The target is the ribonuclease P protein component from an unclassified member of the Acidobacteriota.

Target sequence: MNHAGRVITMSLRLAPRVRLRARSEFTLVQKQGRRVATTYMTVLALPNSLDCDRLGIIASRRFGGAVARNRAKRRLREIFRHFEPDTIGARGLRALDVVIIPKREFTRAPYDTLAADLAGALARLDRARRR

Starting minibinder: MNEEEKREVIEKLRKVFDRQEKIRKDPEVRREVLETLEEQAEKVKRLGGPPAHVQFLGYKNMVQNPEKYEEEELRNMGEGFRRRLERALE

Co-folded model of the target and the binder:
Amino acid sequence: MNHAGRVITMSLRLAPRVRLRARSEFTLVQKQGRRVATTYMTVLALPNSLDCDRLGIIASRRFGGAVARNRAKRRLREIFRHFEPDTIGARGLRALDVVIIPKREFTRAPYDTLAADLAGALARLDRARRR
Amino acid sequence: MNEEEKREVIEKLRKVFDRQEKIRKDPEVRREVLETLEEQAEKVKRLGGPPAHVQFLGYKNMVQNPEKYEEEELRNMGEGFRRRLERALE
């Protein structure tokens, strides 16, 4: 099967960004996923058996109030849905269940800073999977 | 954006991608690449919108921080950025 052909086809029709919903799905990623921590967030990823990535976001009371938590979730979903699939795990690897835990520093960071930070974290998680 | 402007952006970025293997090893090449990326930032955003902008930011971050990333990571991010630009031209 041709990696480039598969990725290009999926890129032309953007896969929907599906959310993790069940507590057990979050728990599995947290217990078994690979982890990268940055200034602004902790990112965990675990391969799944689907044909698309899924995103879960854990923003606890320690992160902030309900408005801050919902804003962080919206920003992370917006950034995440713009990543090209073949840059974060589609090159010969299974799709990922990704869990992101924003840190307090996240709240005041500019969009561009957060987007760059998440891109770097995802790339490092992909490298770890290949080894 | 007019066709001449699009062509110019694509040509400048193609030169960046052609030099990719030197970016991490040669500080002068890295500086020149960063100057090009900064110069083209707004045009990239206009050409491909938010998706191109996000990929651009990821690539620029890796160019700016060679000690944090490996060659394969930079190459993969650059390939994703290039593909996003190609989709914008369709």
């Amino acid at each position: 099967m041709n990696h480039a052909g598969r990725v290009i086809t999926m890129s032309l029709r953007l896969a929907p960004r599906v959310r993790l919903r069940a507590r057990s799905e979050f728990t599995l990623v947290q217990k078994q996923g690979r982890r990268v921590a940055t200034t602004y967030m902790t990112v965990l990823a675990l391969p799944n058996s689907l044909d698309c990535d899924r995103l879960g976001i854990i923003a606890s009371r320690r992160f902030g109030g309900a408005v801050a938590r919902n804003r962080a979730k919206r920003r992370l979903r917006e950034i995440f849905r713009h990543f090209e699939p073949d840059t974060i795990g589609a090159r010969g690897l299974r799709a990922l269940d990704v869990v992101i835990i924003p840190k307090r520093e996240f709240t005041r960071a500019p969009y561009d800073t957060l987007a760059a930070d998440l891109a770097g974290a995802l790339a490092r998680l992909d490298r770890a999977r290949r080894r | 954006m007019n066709e001449e402007e699009k062509r110019e952006v694509i040509e400048k970025l193609r030169k960046v991608f052609d030099r990719q293997e030197k970016i991490r090893k040669d500080p002068e090449v890295r500086r020149e690449v960063l100057e090009t990326l900064e110069e083209q930032a707004e045009k990239v955003k206009r050409l491909g919108g938010p998706p191109a902008h996000v990929q651009f930011l990821g690539y620029k971050n890796m160019v700016q921080n060679p000690e944090k990333y490996e060659e394969e990571e930079l190459r993969n991010m650059g390939e994703g950025f290039r593909r996003r630009l190609e989709r914008a031209l369709e």

Nothing here has been assayed: all structures and all effects on binding are model predictions.

## Trial 1

P51->I + R84->M may render the binder far less potent at binding the target than the starting design, which remains the working design. Binder P51 rests against target H82, and binder R84 forms a salt bridge with target E84. Methionine cannot keep that charge pairing, but the variant has no reliable pose, so the share of each change is unknown.

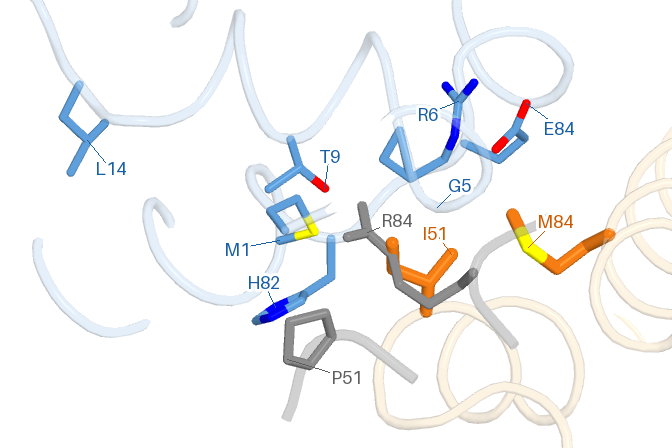
P51->I + R84->M near target H82 and E84, with old side chains gray, new ones orange and target residues blue. Each close-up shows one of several predicted models, with close polar atoms joined by dashes; the text counts only contacts that most of the models share.

## Trial 2

The binder is altered by P50->L + N61->F + E70->D + R83->N, and its predicted grip is greatly loosened. In the working design, binder P50 touches target H82 and N61 touches target A116, while E70 pairs with target R127 and R131, and R83 with target D86. The changes add bulk, shorten an acid and remove a positive charge, any of which might explain why no convincing complex emerges.

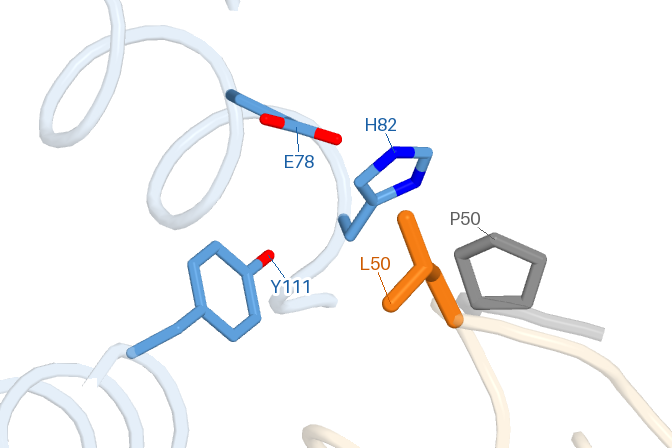
P50->L beside target E78, H82 and Y111.

## Trial 3

One would expect the P51->T + E72->Y variant to bind more weakly than the working design. Binder T51 stays against target H82 and adds a hydrogen bond to it, but binder P50 loses touch with that histidine. Binder Y72 still lies against target R130, without the glutamate's salt bridge. The new hydrogen bond apparently does not repay the losses.

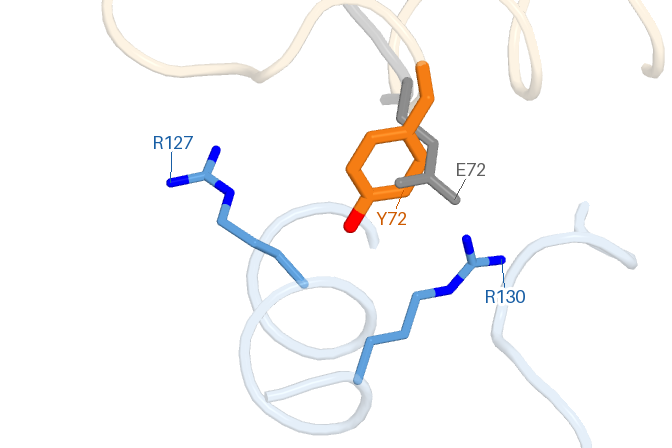
E72->Y with target R127 and R130.

## Trial 4

Where L57->Q + E72->D + N76->W + M77->F is made, predicted affinity falls steeply, and the binder finds no dependable position. Binder L57 lies against target D112, E72 pairs with target R130, M77 covers target A119, and N76 only grazes the surface. Large aromatic rings at neighbouring positions may crowd the target helix, though the polar glutamine or shorter acid could also be responsible.

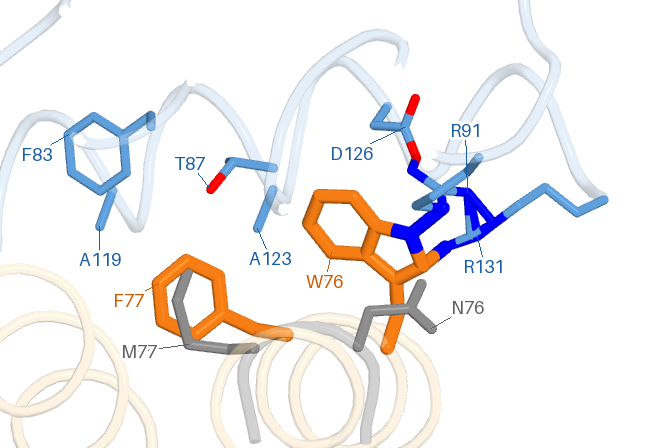
N76->W + M77->F among target F83, T87, A119, A123 and D126.

## Trial 5

As for P51->E + V54->T + E70->V + G80->P, the binder is predicted to end up binding much worse, with no trustworthy pose. Binder V54 sits against target H82, F83 and Y111, an aromatic patch likely to suit valine better than polar threonine. The binder also loses the E70 salt bridges, gains an acid near target E84, and takes a proline inside helix 4, where it could break the backbone hydrogen bonding.

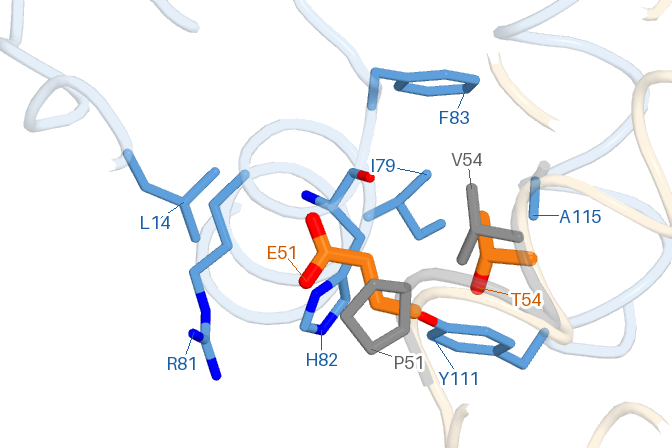
V54->T + P51->E, laid onto the earlier design's pose, near target H82, F83 and Y111.

## Trial 6

P51->H + K68->M + R83->S + R84->L may make the binder far less potent than the working design. Binder K68 hardly reaches target R124, but binder R83 and R84 pair with target D86 and E84. Stripping positive charge from opposite this acidic loop is a plausible cause, although the complex is too uncertain to rule out the histidine or methionine.

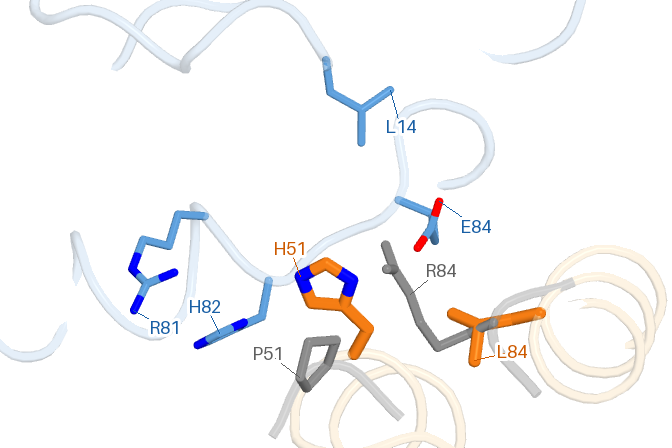
P51->H + R84->L near target R81, H82 and E84.

## Trial 7

The binder is altered by H53->Y + Q55->E, and its modelled grip is tightened. Binder Y53 keeps the histidine's hydrogen bond to target D112 and also packs against that residue. Binder E55 holds target T87 as the glutamine did, by packing and hydrogen bonding.

The pose shifts: binder L57 gains target A116, and binder R83 moves clear of the like-charged target R91. Binder P51 leaves target H82, and binder E72 loses its salt bridge to target R130. The gain may come from the added packing or the shift, and neither change can be credited alone. This becomes the working design.

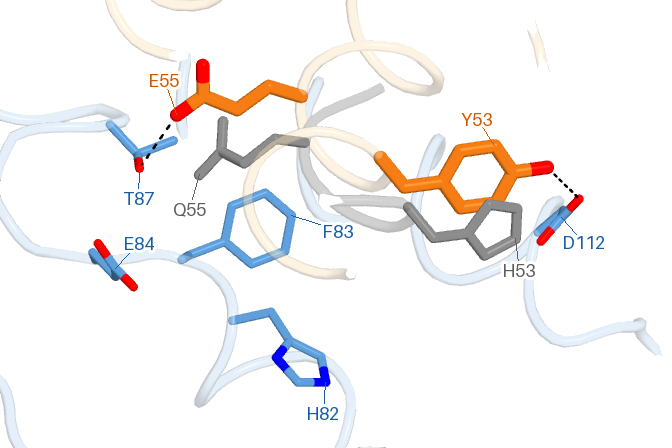
H53->Y + Q55->E with target H82, F83, E84, T87 and D112.

## Trial 8

One would expect the L47->I + E55->R + E73->K variant to bind much more weakly than the working design, and it has no credible pose. Binder L47 makes no lasting target contact. Binder E73 lies against target R124 and R127 and pairs with the latter, so lysine would probably turn attraction into repulsion. Arginine also displaces the binder glutamate that bonds to target T87.

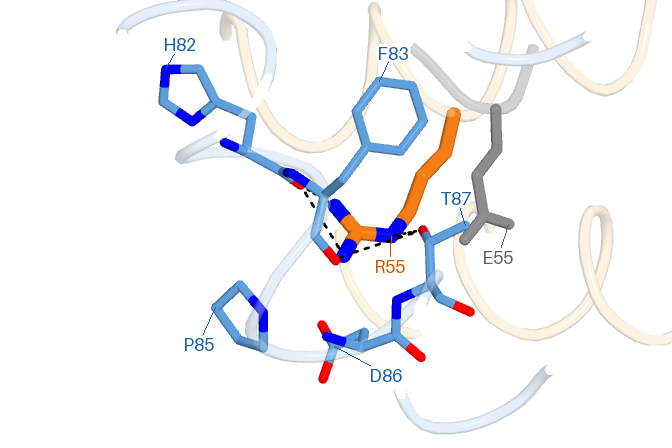
E55->R beside target F83, P85, D86 and T87.

## Trial 9

Where V54->I + L57->F + Y69->W + R87->K is made, computed affinity drops sharply. Binder V54 fits against target H82 and F83, L57 against target D112 and A116, and Y69 against target G120 and R124. Each grows larger, while lysine replaces the binder arginine paired with target D86. The surfaces may leave little spare room, but without a reliable pose that remains a guess.

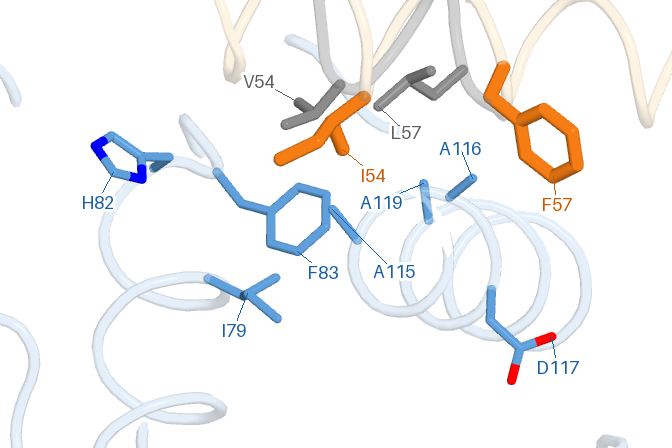
V54->I + L57->F near target H82, F83, A115, A116 and A119.

## Trial 10

As for E55->R + G58->W, the binder is expected to bind far worse, and its placement is unresolved. Binder G58 just brushes target A116 and A119, so tryptophan may wedge the helices apart. Arginine again replaces the binder's partner for target T87, but it has not been tried alone.

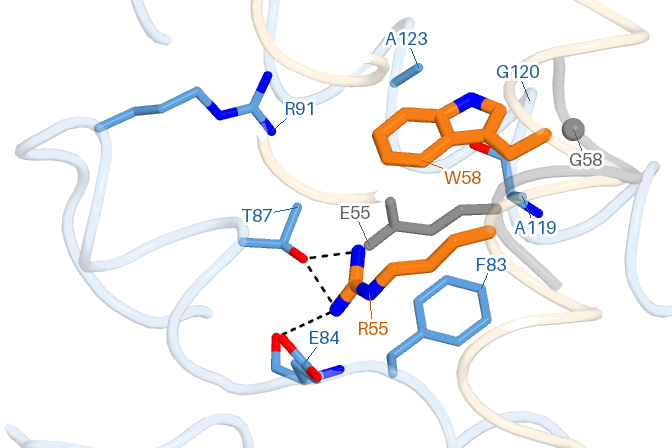
G58->W + E55->R near target F83, T87, R91, A119 and A123.

## Trial 11

L47->V + E55->D + E72->Q may leave the binder much less potent than the working design. Binder position 47 has no stable target contact before or after, and position 72 gives up only a glancing touch on target R127. The clearest loss is at binder position 55, where aspartate no longer holds target T87. Since glutamine and glutamate both make that contact, reach probably matters more than negative charge.

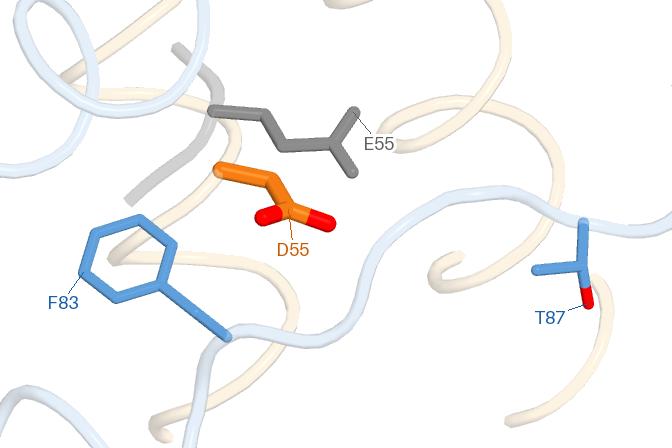
E55->D with target F83 and T87.

## Trial 12

The binder is altered by L57->M + E73->I + R84->K, and its predicted hold is greatly weakened, leaving no settled pose. Isoleucine removes the salt bridge from binder E73 to target R127. The other changes look milder, yet methionine is more flexible than the leucine against target D112 and A116, and lysine may not reproduce arginine's pairing with target E84.

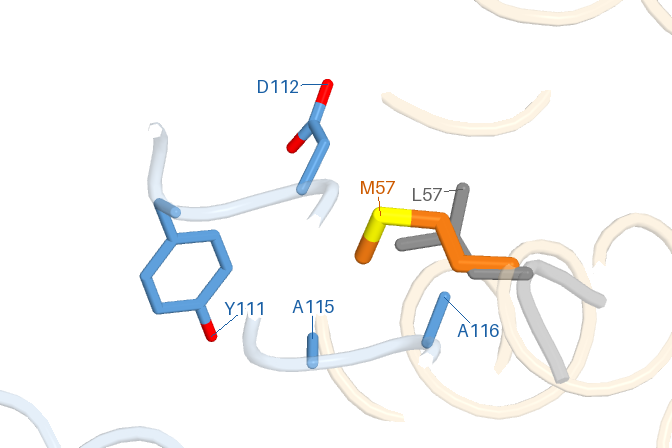
L57->M beside target Y111, D112, A115 and A116.

## Trial 13

One would expect the Y53->K + G80->K + R84->Y variant to bind far less tightly than the working design. The binder loses the ring that bonds to target D112 and the arginine paired with target E84, and gains a long side chain at G80, which has no steady target contact. Lysine could in principle pair with target D112, but no reliable complex forms to show it.

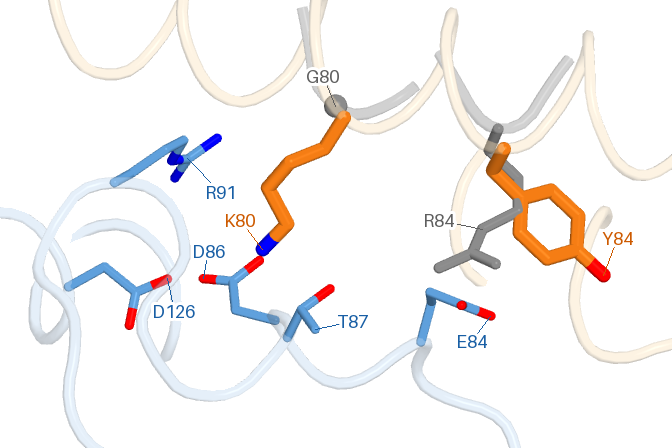
R84->Y + G80->K near target E84, D86, T87, R91 and D126.

## Trial 14

Where P51->R + Y59->F + N76->D + E79->A is made, predicted affinity climbs steeply. Binder P51 merely rests on target E84, whereas R51 forms a salt bridge with it and also packs against target H82. Binder D76 lies against target R127 and pairs with it, where asparagine made no steady contact. Binder positions 59 and 79 stay clear of the target.

As the pose shifts, binder E73 moves its salt bridge from target R127 to R124, and binder M77 settles against target A123 and R124. Packing is lost between binder Y69 and target G120, and between binder R84 and target E84. Matching charges at opposite ends of the site is the likeliest explanation, though no change is isolated. All are carried into the working design.

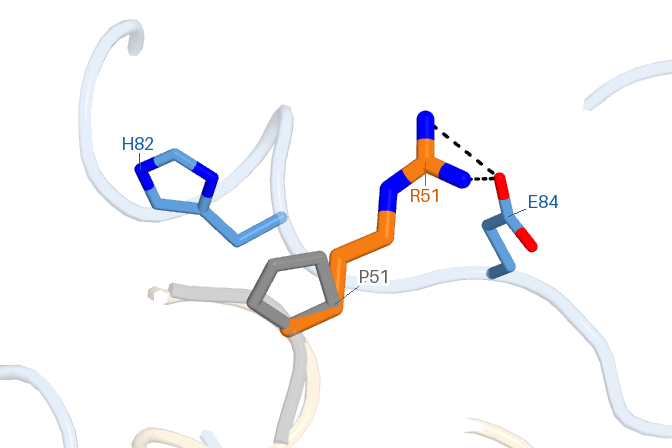
P51->R with target H82 and E84.

## Trial 15

As for R51->E + E73->M + F81->I, the binder is predicted to bind much worse, with no convincing pose. Binder position 51 now offers an acid to the acidic target E84, and methionine cannot keep binder E73's salt bridge to target R124. Isoleucine also replaces the binder ring covering target A119 and A123. Any of these could be costly.

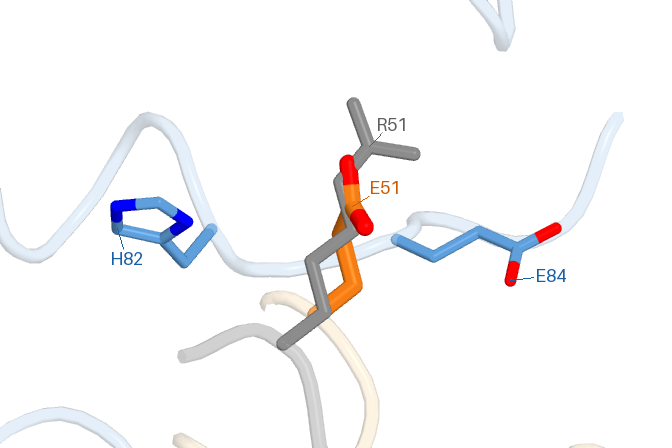
R51->E with target H82 and E84.

## Trial 16

I10->R + M62->L + D76->E may render the binder more potent than the working design, which this variant replaces. Binder positions 10 and 62 make no lasting target contact, so any effect is presumably indirect. Binder E76 keeps the salt bridge to target R127, without aspartate's packing against it.

Elsewhere, binder M77 gains target G120, binder R87 hydrogen bonds to the backbone of target E84, and binder R83 moves away from the like-charged target R130. Binder E73 stops touching target R127. The longer acid may let helix 4 seat more comfortably, but the contacts do not single out a cause.

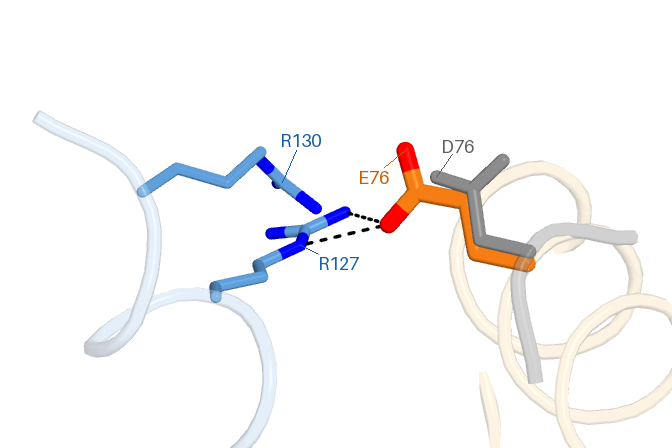
D76->E with target R127 and R130.

## Trial 17

The binder is altered by R51->L + E76->Q, and its computed grip is greatly loosened, with no dependable pose. Neutral side chains replace the binder's partners for target E84 and R127. This supports the reading that these salt bridges matter, without saying which matters more.

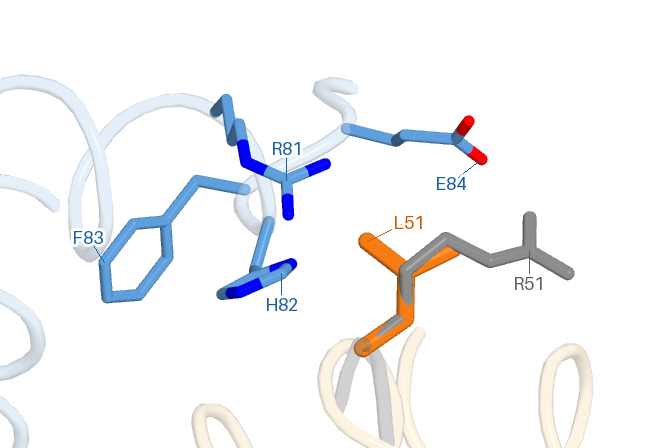
R51->L, laid onto the earlier design's pose, near target R81, H82, F83 and E84.

## What this target wants

The best design is that of trial 16, with a confidently modelled interface and far stronger predicted binding than the start. It carries I10->R + P51->R + H53->Y + Q55->E + Y59->F + M62->L + N76->E + E79->A.

Final sequence: MNEEEKREVREKLRKVFDRQEKIRKDPEVRREVLETLEEQAEKVKRLGGPRAYVEFLGFKNLVQNPEKYEEEELREMGAGFRRRLERALE

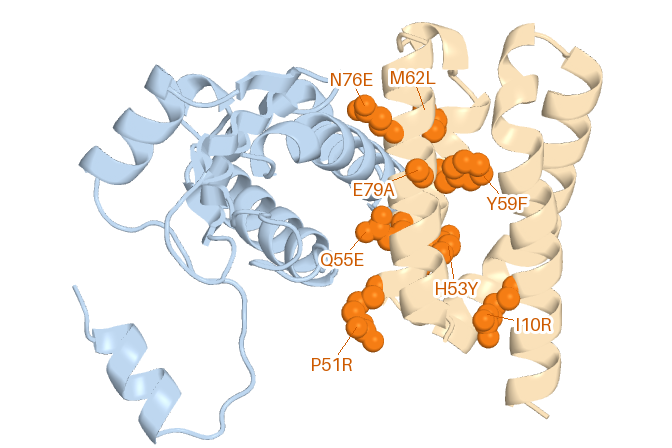
The final complex, with the target pale blue, the binder pale orange and side chains that differ from the start as orange spheres.

The predictions favor opposite charges flanking a closely fitted middle. The target's acids take arginines: binder R51 pairs with target E84, binder R83 and R87 with target D86, and binder R84 with target D126. The target's R124 and R127 take acids, at binder positions 73 and 76.

In the middle, the predictions favor compact binder P50 and V54 at target H82, with V54 also meeting target F83. Binder Y53 bonds to target D112, and binder L57 and N61 cover target A116. Binder M77 and F81 supply nonpolar cover for target A119, G120 and A123, with binder Y69 against target R124. Glutamine or glutamate is tolerated at binder position 55, although its contact with target T87 is not prominent in the final pose.

The predictions argue against neutralizing or reversing the paired charges, enlarging the central side chains, replacing binder G58 or G80, and putting aspartate or arginine at binder position 55. Every trial combines changes, so these preferences are inferred from groups and are not established for any single residue.